# Substitutions in a minibinder against uroporphyrinogen decarboxylase

The target is uroporphyrinogen decarboxylase from Cytophagales, possibly a single domain of it.

Target sequence: MRAELIGYSAIIFSLLAMSQTSVWKLRVLHMISAVIYILYGSMLDAYPIVFGSCLFLLIHSWHLIKLKSSSS

Starting binder: SPPSSEEEREERRREKEELIDALLDVAAMDAYHAAATVPVVEERGDDGDEGSPSELIIARLQLLQVFIARGRIREVEEEIAEIEEQ

Predicted starting complex, target first:
Amino acid sequence: MRAELIGYSAIIFSLLAMSQTSVWKLRVLHMISAVIYILYGSMLDAYPIVFGSCLFLLIHSWHLIKLKSSSS
Amino acid sequence: SPPSSEEEREERRREKEELIDALLDVAAMDAYHAAATVPVVEERGDDGDEGSPSELIIARLQLLQVFIARGRIREVEEEIAEIEEQ
């Protein structure tokens, strides 16, 4: 339960996301990073991190829904 | 006639533009996380420089990620320009 390991994990997924050439993979990986950041912010009692990460999840989800509907 | 080659070029350009949009979102989100982490480090500096080397490192890595995302955006913009030259 070490916060630093959780923070590094979120960074790793964000790096993987920006290495992708697919928008779908990029947004999904960054959503995983955002979920990990929610845990990280919660462990630090850093509410701006938690709130922002929740917003980032919503934004990524909205764009993925639009991608799925336009691909059919 | 090859209408498919014209349509394929436009589809590739549109896909690259969506990738830029996603990279811009990622860069903004990583910058937000870096900005939100800095106050946590500063609030603990009074008694606890000992308490926060990893959080400072994480904030610096988040800033580095912002610059990496900007570089990816520049690369994709160059790819779009190459498509338009065809």

All structures and binding outcomes here are computed predictions, with no experimental measurement behind them.

## Step 1: Q65N

With Q65N in binder helix 2, the complex is predicted to form more readily. Asparagine keeps glutamine's hydrogen bond to the backbone of target I11 and its packing on target M18, but no longer packs on target I11 or L15. Binder Q62 now lies against I11. The shorter amide may make the same bond with less crowding. This variant becomes the parent.

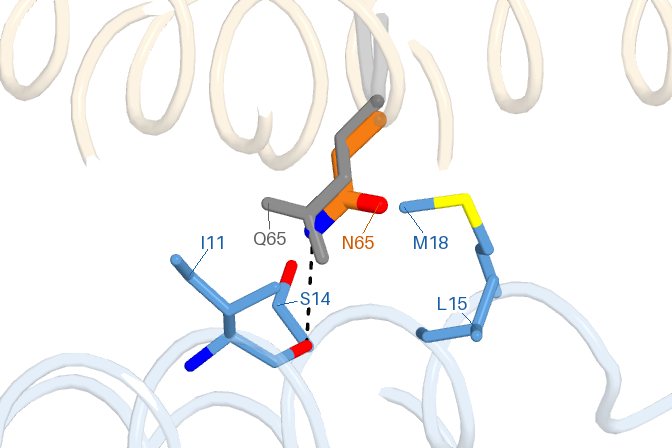
Q65N beside target I11, S14, L15 and M18, with the old side chain gray, the new one orange and target residues blue. Each close-up shows one of several predicted models, with close polar atoms joined by dashes; only those that persist from model to model count as bonds in the text.

## Step 2: E18S and D25E

For E18S with D25E, both in helix 1, predicted binding is essentially unchanged. Position 18 only grazes the target before and after. E25 keeps the salt bridge to target R27 and reaches target H63 with a hydrogen bond. Lost packing by binder A22 and I68 may offset that gain. The parent stays.

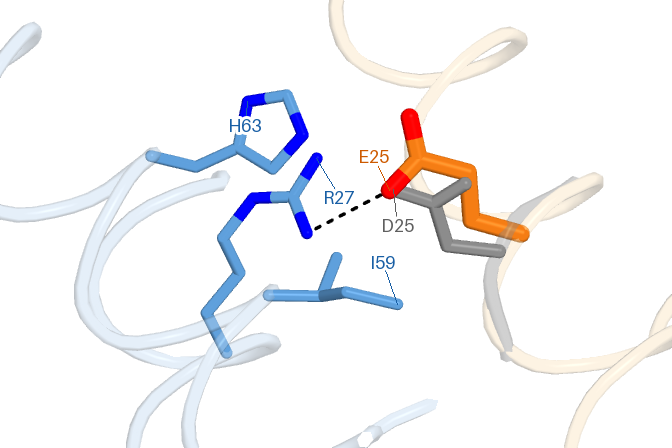
D25E with target R27, I59 and H63.

## Step 3: D30N

In the modelled complex, the D30N variant binds less favorably than the parent. From helix 1, aspartate hydrogen-bonds to target S14 and H30, whereas asparagine holds only S14. The carboxylate probably suits the histidine better than a neutral amide does. D30 is retained.

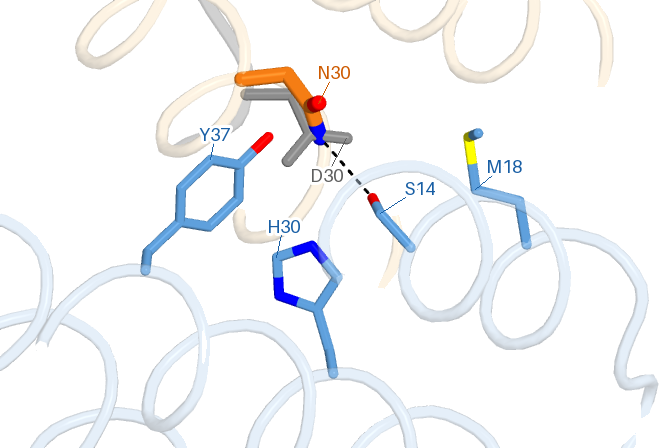
D30N with target S14, M18, H30 and Y37.

## Step 4: I68M

The expected consequence of I68M is roughly preserved binding. Isoleucine in helix 2 rests on target L15 and M18, while methionine only brushes M18. That packing apparently contributes little, and the parent is unchanged.

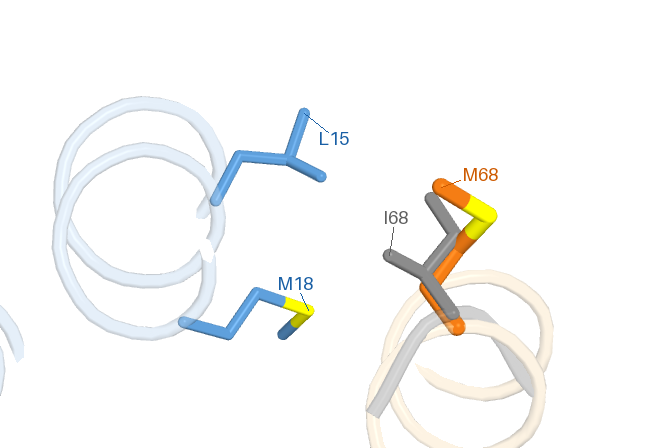
I68M with target L15 and M18.

## Step 5: L23V

With L23V, the binder likely ranks far below the parent. Leucine in helix 1 fits against target M18 and L26; the shorter valine loses M18 and scarcely reaches L26. Binder D30 also loses its bond to target H30, so leucine's reach may help seat the whole helix. L23 stays.

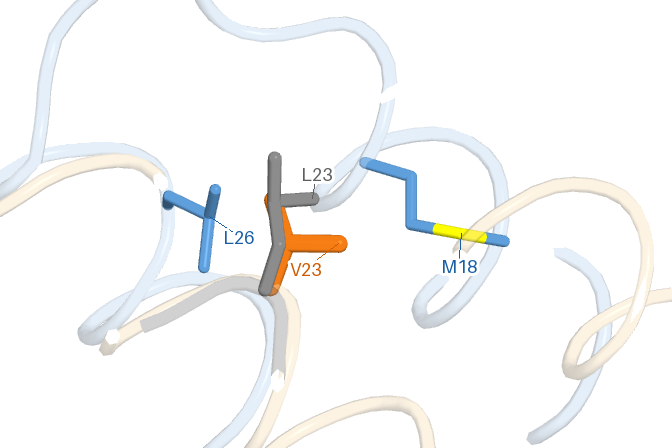
L23V with target M18 and L26.

## Step 6: M29W

The predicted grip of the M29W variant loosens. Methionine in helix 1 lies across target H30, F56, I59 and H60. Tryptophan keeps F56 and I59 but trades the histidines for target G52, and binder Y32 comes off F56. A rigid ring seems to fit this surface less well than a flexible chain. M29 is kept.

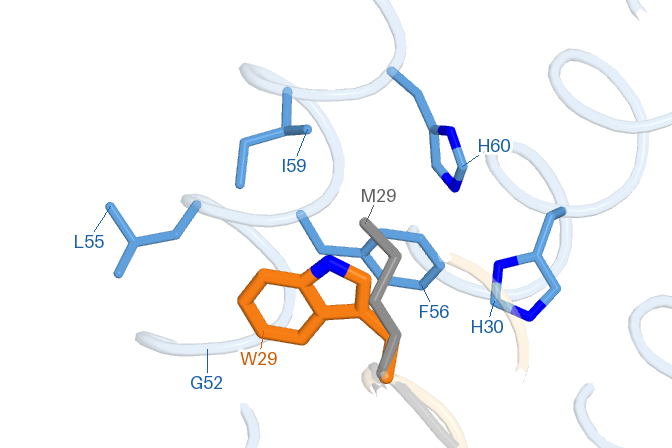
M29W with target H30, G52, L55, F56, I59 and H60.

## Step 7: I58L and N65Y

If the binder takes I58L and N65Y, the complex is expected to form far less readily. L58 in helix 2 still contacts target Y8 and I11 but leaves G7 and Y40. Y65 covers target I11, L15 and M18 without the backbone hydrogen bond. Either change could be responsible, and neither is carried forward.

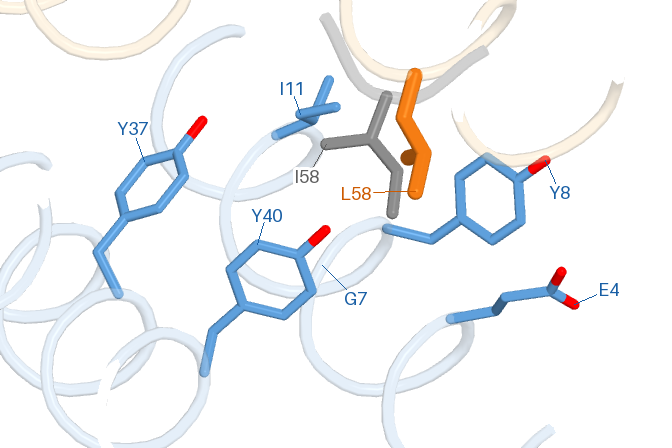
I58L with target E4, G7, Y8, I11, Y37 and Y40.

## Step 8: Y32L and N65L

For Y32L with N65L, computed binding deteriorates. L32 in helix 1 still touches target G52 and F56 but loses tyrosine's packing and backbone hydrogen bond at target P48. L65 likewise exchanges the bond to target I11 for nonpolar contact. The lost bonds plausibly matter, though their effects cannot be separated. The parent stands.

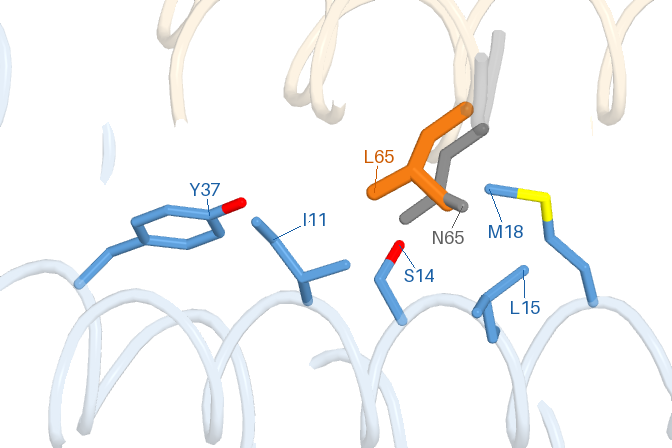
N65L with target I11, S14, L15, M18 and Y37.

## Step 9: A36S

In the model, the A36S variant binds about as favorably as the parent. Both small side chains sit in helix 1 at the fringe of target P48 and I49, and the added hydroxyl finds no steady target partner. Alanine remains.

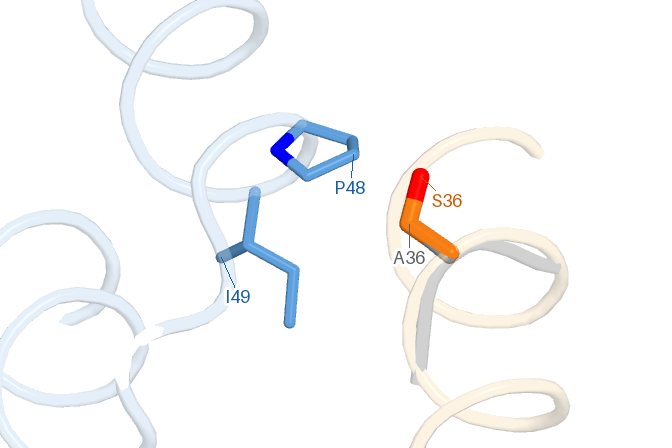
A36S with target P48 and I49.

## Step 10: T37L

The predicted consequence of T37L is strengthened binding. Threonine in helix 1 only skims target Y37, Y40 and I49. Leucine settles onto I49, and binder E55 gains contact with target L44. A longer nonpolar side chain probably fills this hydrophobic edge better. The variant is the new parent.

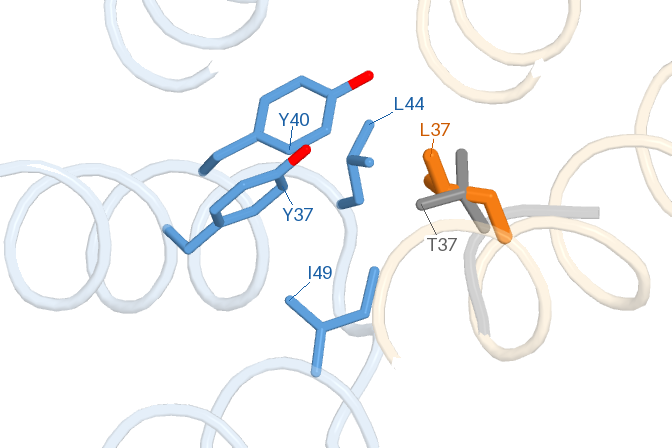
T37L with target Y37, Y40, L44 and I49.

## Step 11: A22P and E55Y

With A22P and E55Y, the binder likely ranks below the parent. P22 adds target V23 to alanine's contacts with target L26 and R27, while Y55 in helix 2 rests on target L44 as glutamate does. Proline may distort helix 1, where binder M29 and H33 lose some packing, but its effect is not isolated. Both substitutions are dropped.

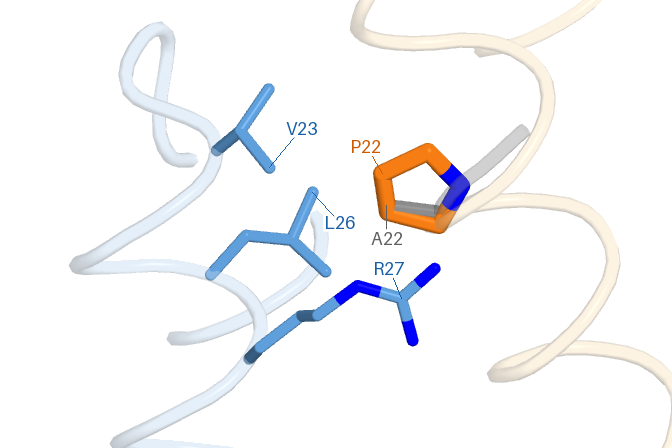
A22P with target V23, L26 and R27.

## Step 12: D21S

The modelled grip of the D21S variant loosens. Aspartate in helix 1 has only marginal contact with target R27 in the parent, whereas serine hydrogen-bonds to it, so the contacts do not readily explain the result. Removing a negative charge near the arginine may cost more than the bond returns. D21 stays.

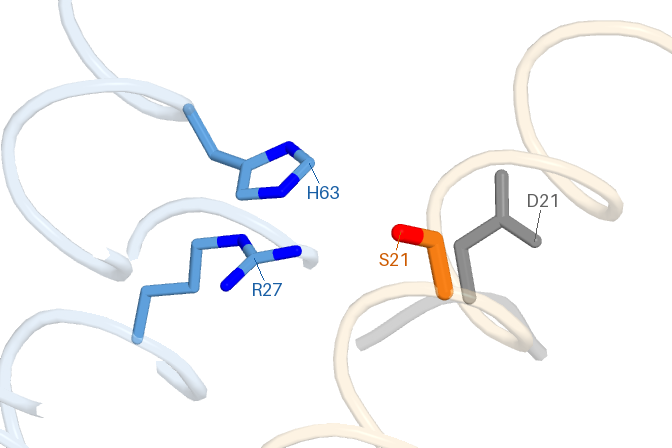
D21S with target R27 and H63.

## Step 13: E18L and I57R

If the binder takes E18L and I57R, the complex is predicted to form more readily. Leucine at 18, like glutamate, hardly meets target V23 and L67. In helix 2, isoleucine's packing on target Y8 gives way to arginine's hydrogen bond to Y8 and salt bridge with target E4. These polar contacts are a plausible explanation, but neither substitution is tested alone. Both enter the parent.

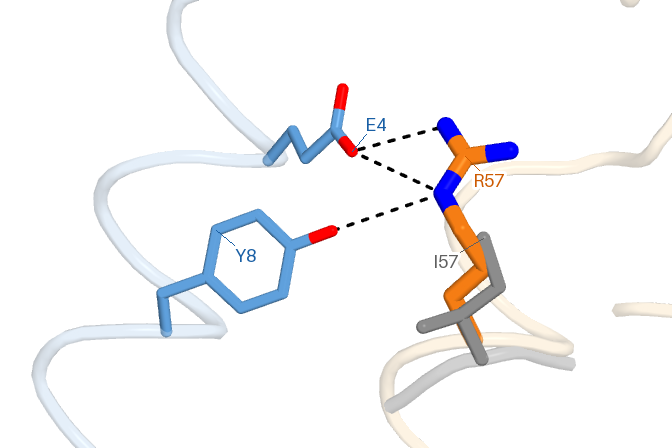
I57R with target E4 and Y8.

## Step 14: Y32A

For Y32A, predicted binding deteriorates relative to the parent. Tyrosine spans target P48, G52 and F56 and hydrogen-bonds to the P48 backbone; alanine makes no lasting target contact. Together with the leucine variant, this suggests that the site benefits from a ring and hydroxyl able to reach P48. Y32 is retained.

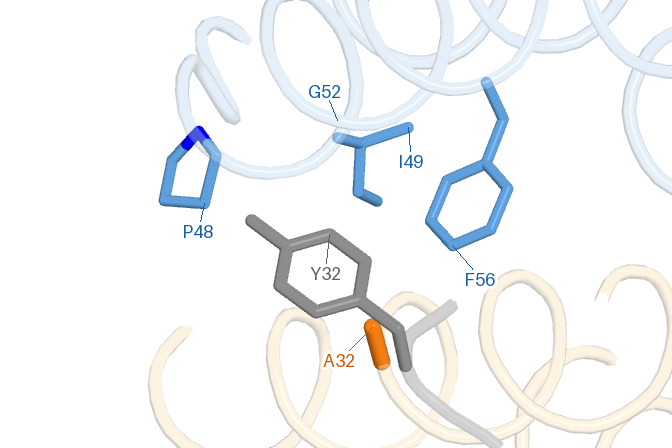
Y32A with target P48, I49, G52 and F56.

## Step 15: N65V

In the modelled complex, the N65V variant binds far less favorably than the parent. Valine lies against target S14, L15 and M18, but its side chain cannot hydrogen-bond to the target I11 backbone. The tyrosine and leucine variants also lack that bond, while glutamine and asparagine make it, suggesting that packing cannot replace it. N65 stays.

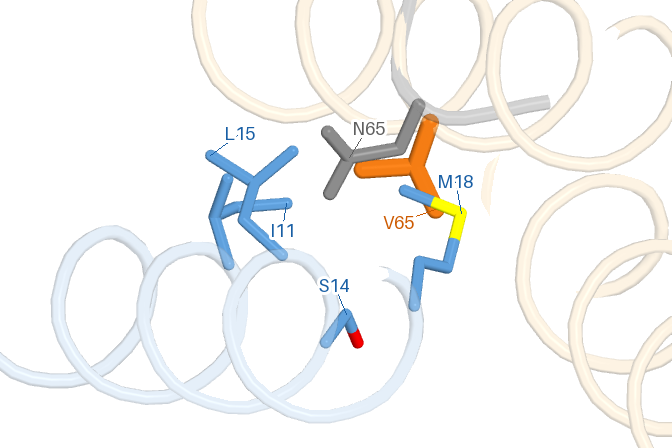
N65V with target I11, S14, L15 and M18.

## Step 16: I68M

The expected consequence of I68M on the current parent is again roughly preserved binding. Methionine gives up isoleucine's packing on target L15 and M18 for a glancing contact with M18, apparently at little cost. Isoleucine is kept.

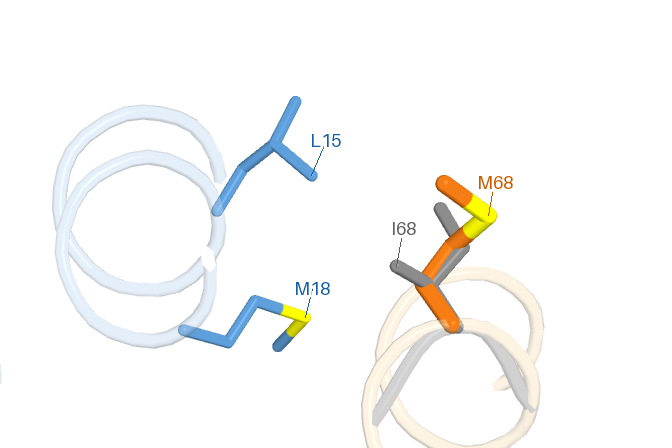
I68M with target L15 and M18.

## The resulting design

The best design carries E18L, T37L, I57R and Q65N. It is predicted to bind far better than the starting binder, and its interface is modelled with confidence.

Final binder: SPPSSEEEREERRREKELLIDALLDVAAMDAYHAAALVPVVEERGDDGDEGSPSELRIARLQLLNVFIARGRIREVEEEIAEIEEQ

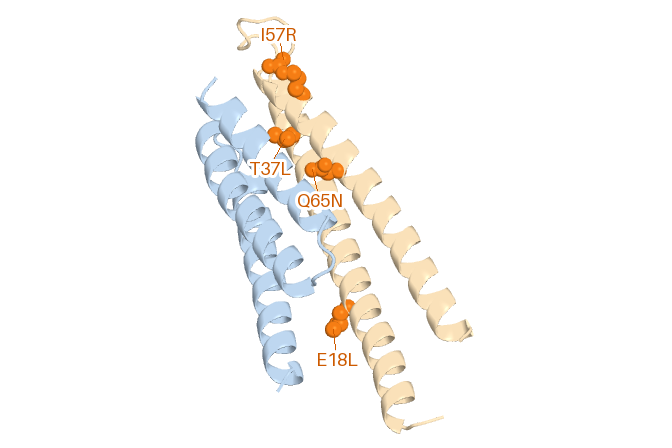
The whole final complex, with the target pale blue, the binder pale orange and side chains that differ from the start as orange spheres.

## What the target wants from a binder

On binder helix 1, the predictions favor leucine at 23 against target M18 and L26, a flexible methionine at 29 across target F56 and its neighbors, and leucine at 37 on target I49. They also favor aspartate at 30 for target S14 and H30, tyrosine at 32 reaching the target P48 backbone, and a negative charge at 21 near target R27. Either acid at 25 forms a salt bridge with R27.

On helix 2, they favor a short amide at 65 that hydrogen-bonds to the target I11 backbone. Arginine at 57, facing target E4 and Y8, and isoleucine at 58, against target G7, Y8, I11 and Y40, also look suitable, though the evidence comes only from paired substitutions. Binder H33, Q62 and R72 supply further modelled hydrogen bonds but are never varied. Positions 36 and 68 tolerate the conservative changes tried.

The predictions argue most strongly against valine at 23 or 65. They also disfavor tryptophan at 29, a smaller side chain at 32, neutral replacements for the aspartates at 21 and 30 and, less certainly, proline at 22. Added nonpolar contact is predicted to help where a position is underfilled, but not where it displaces a hydrogen bond to the target's backbone.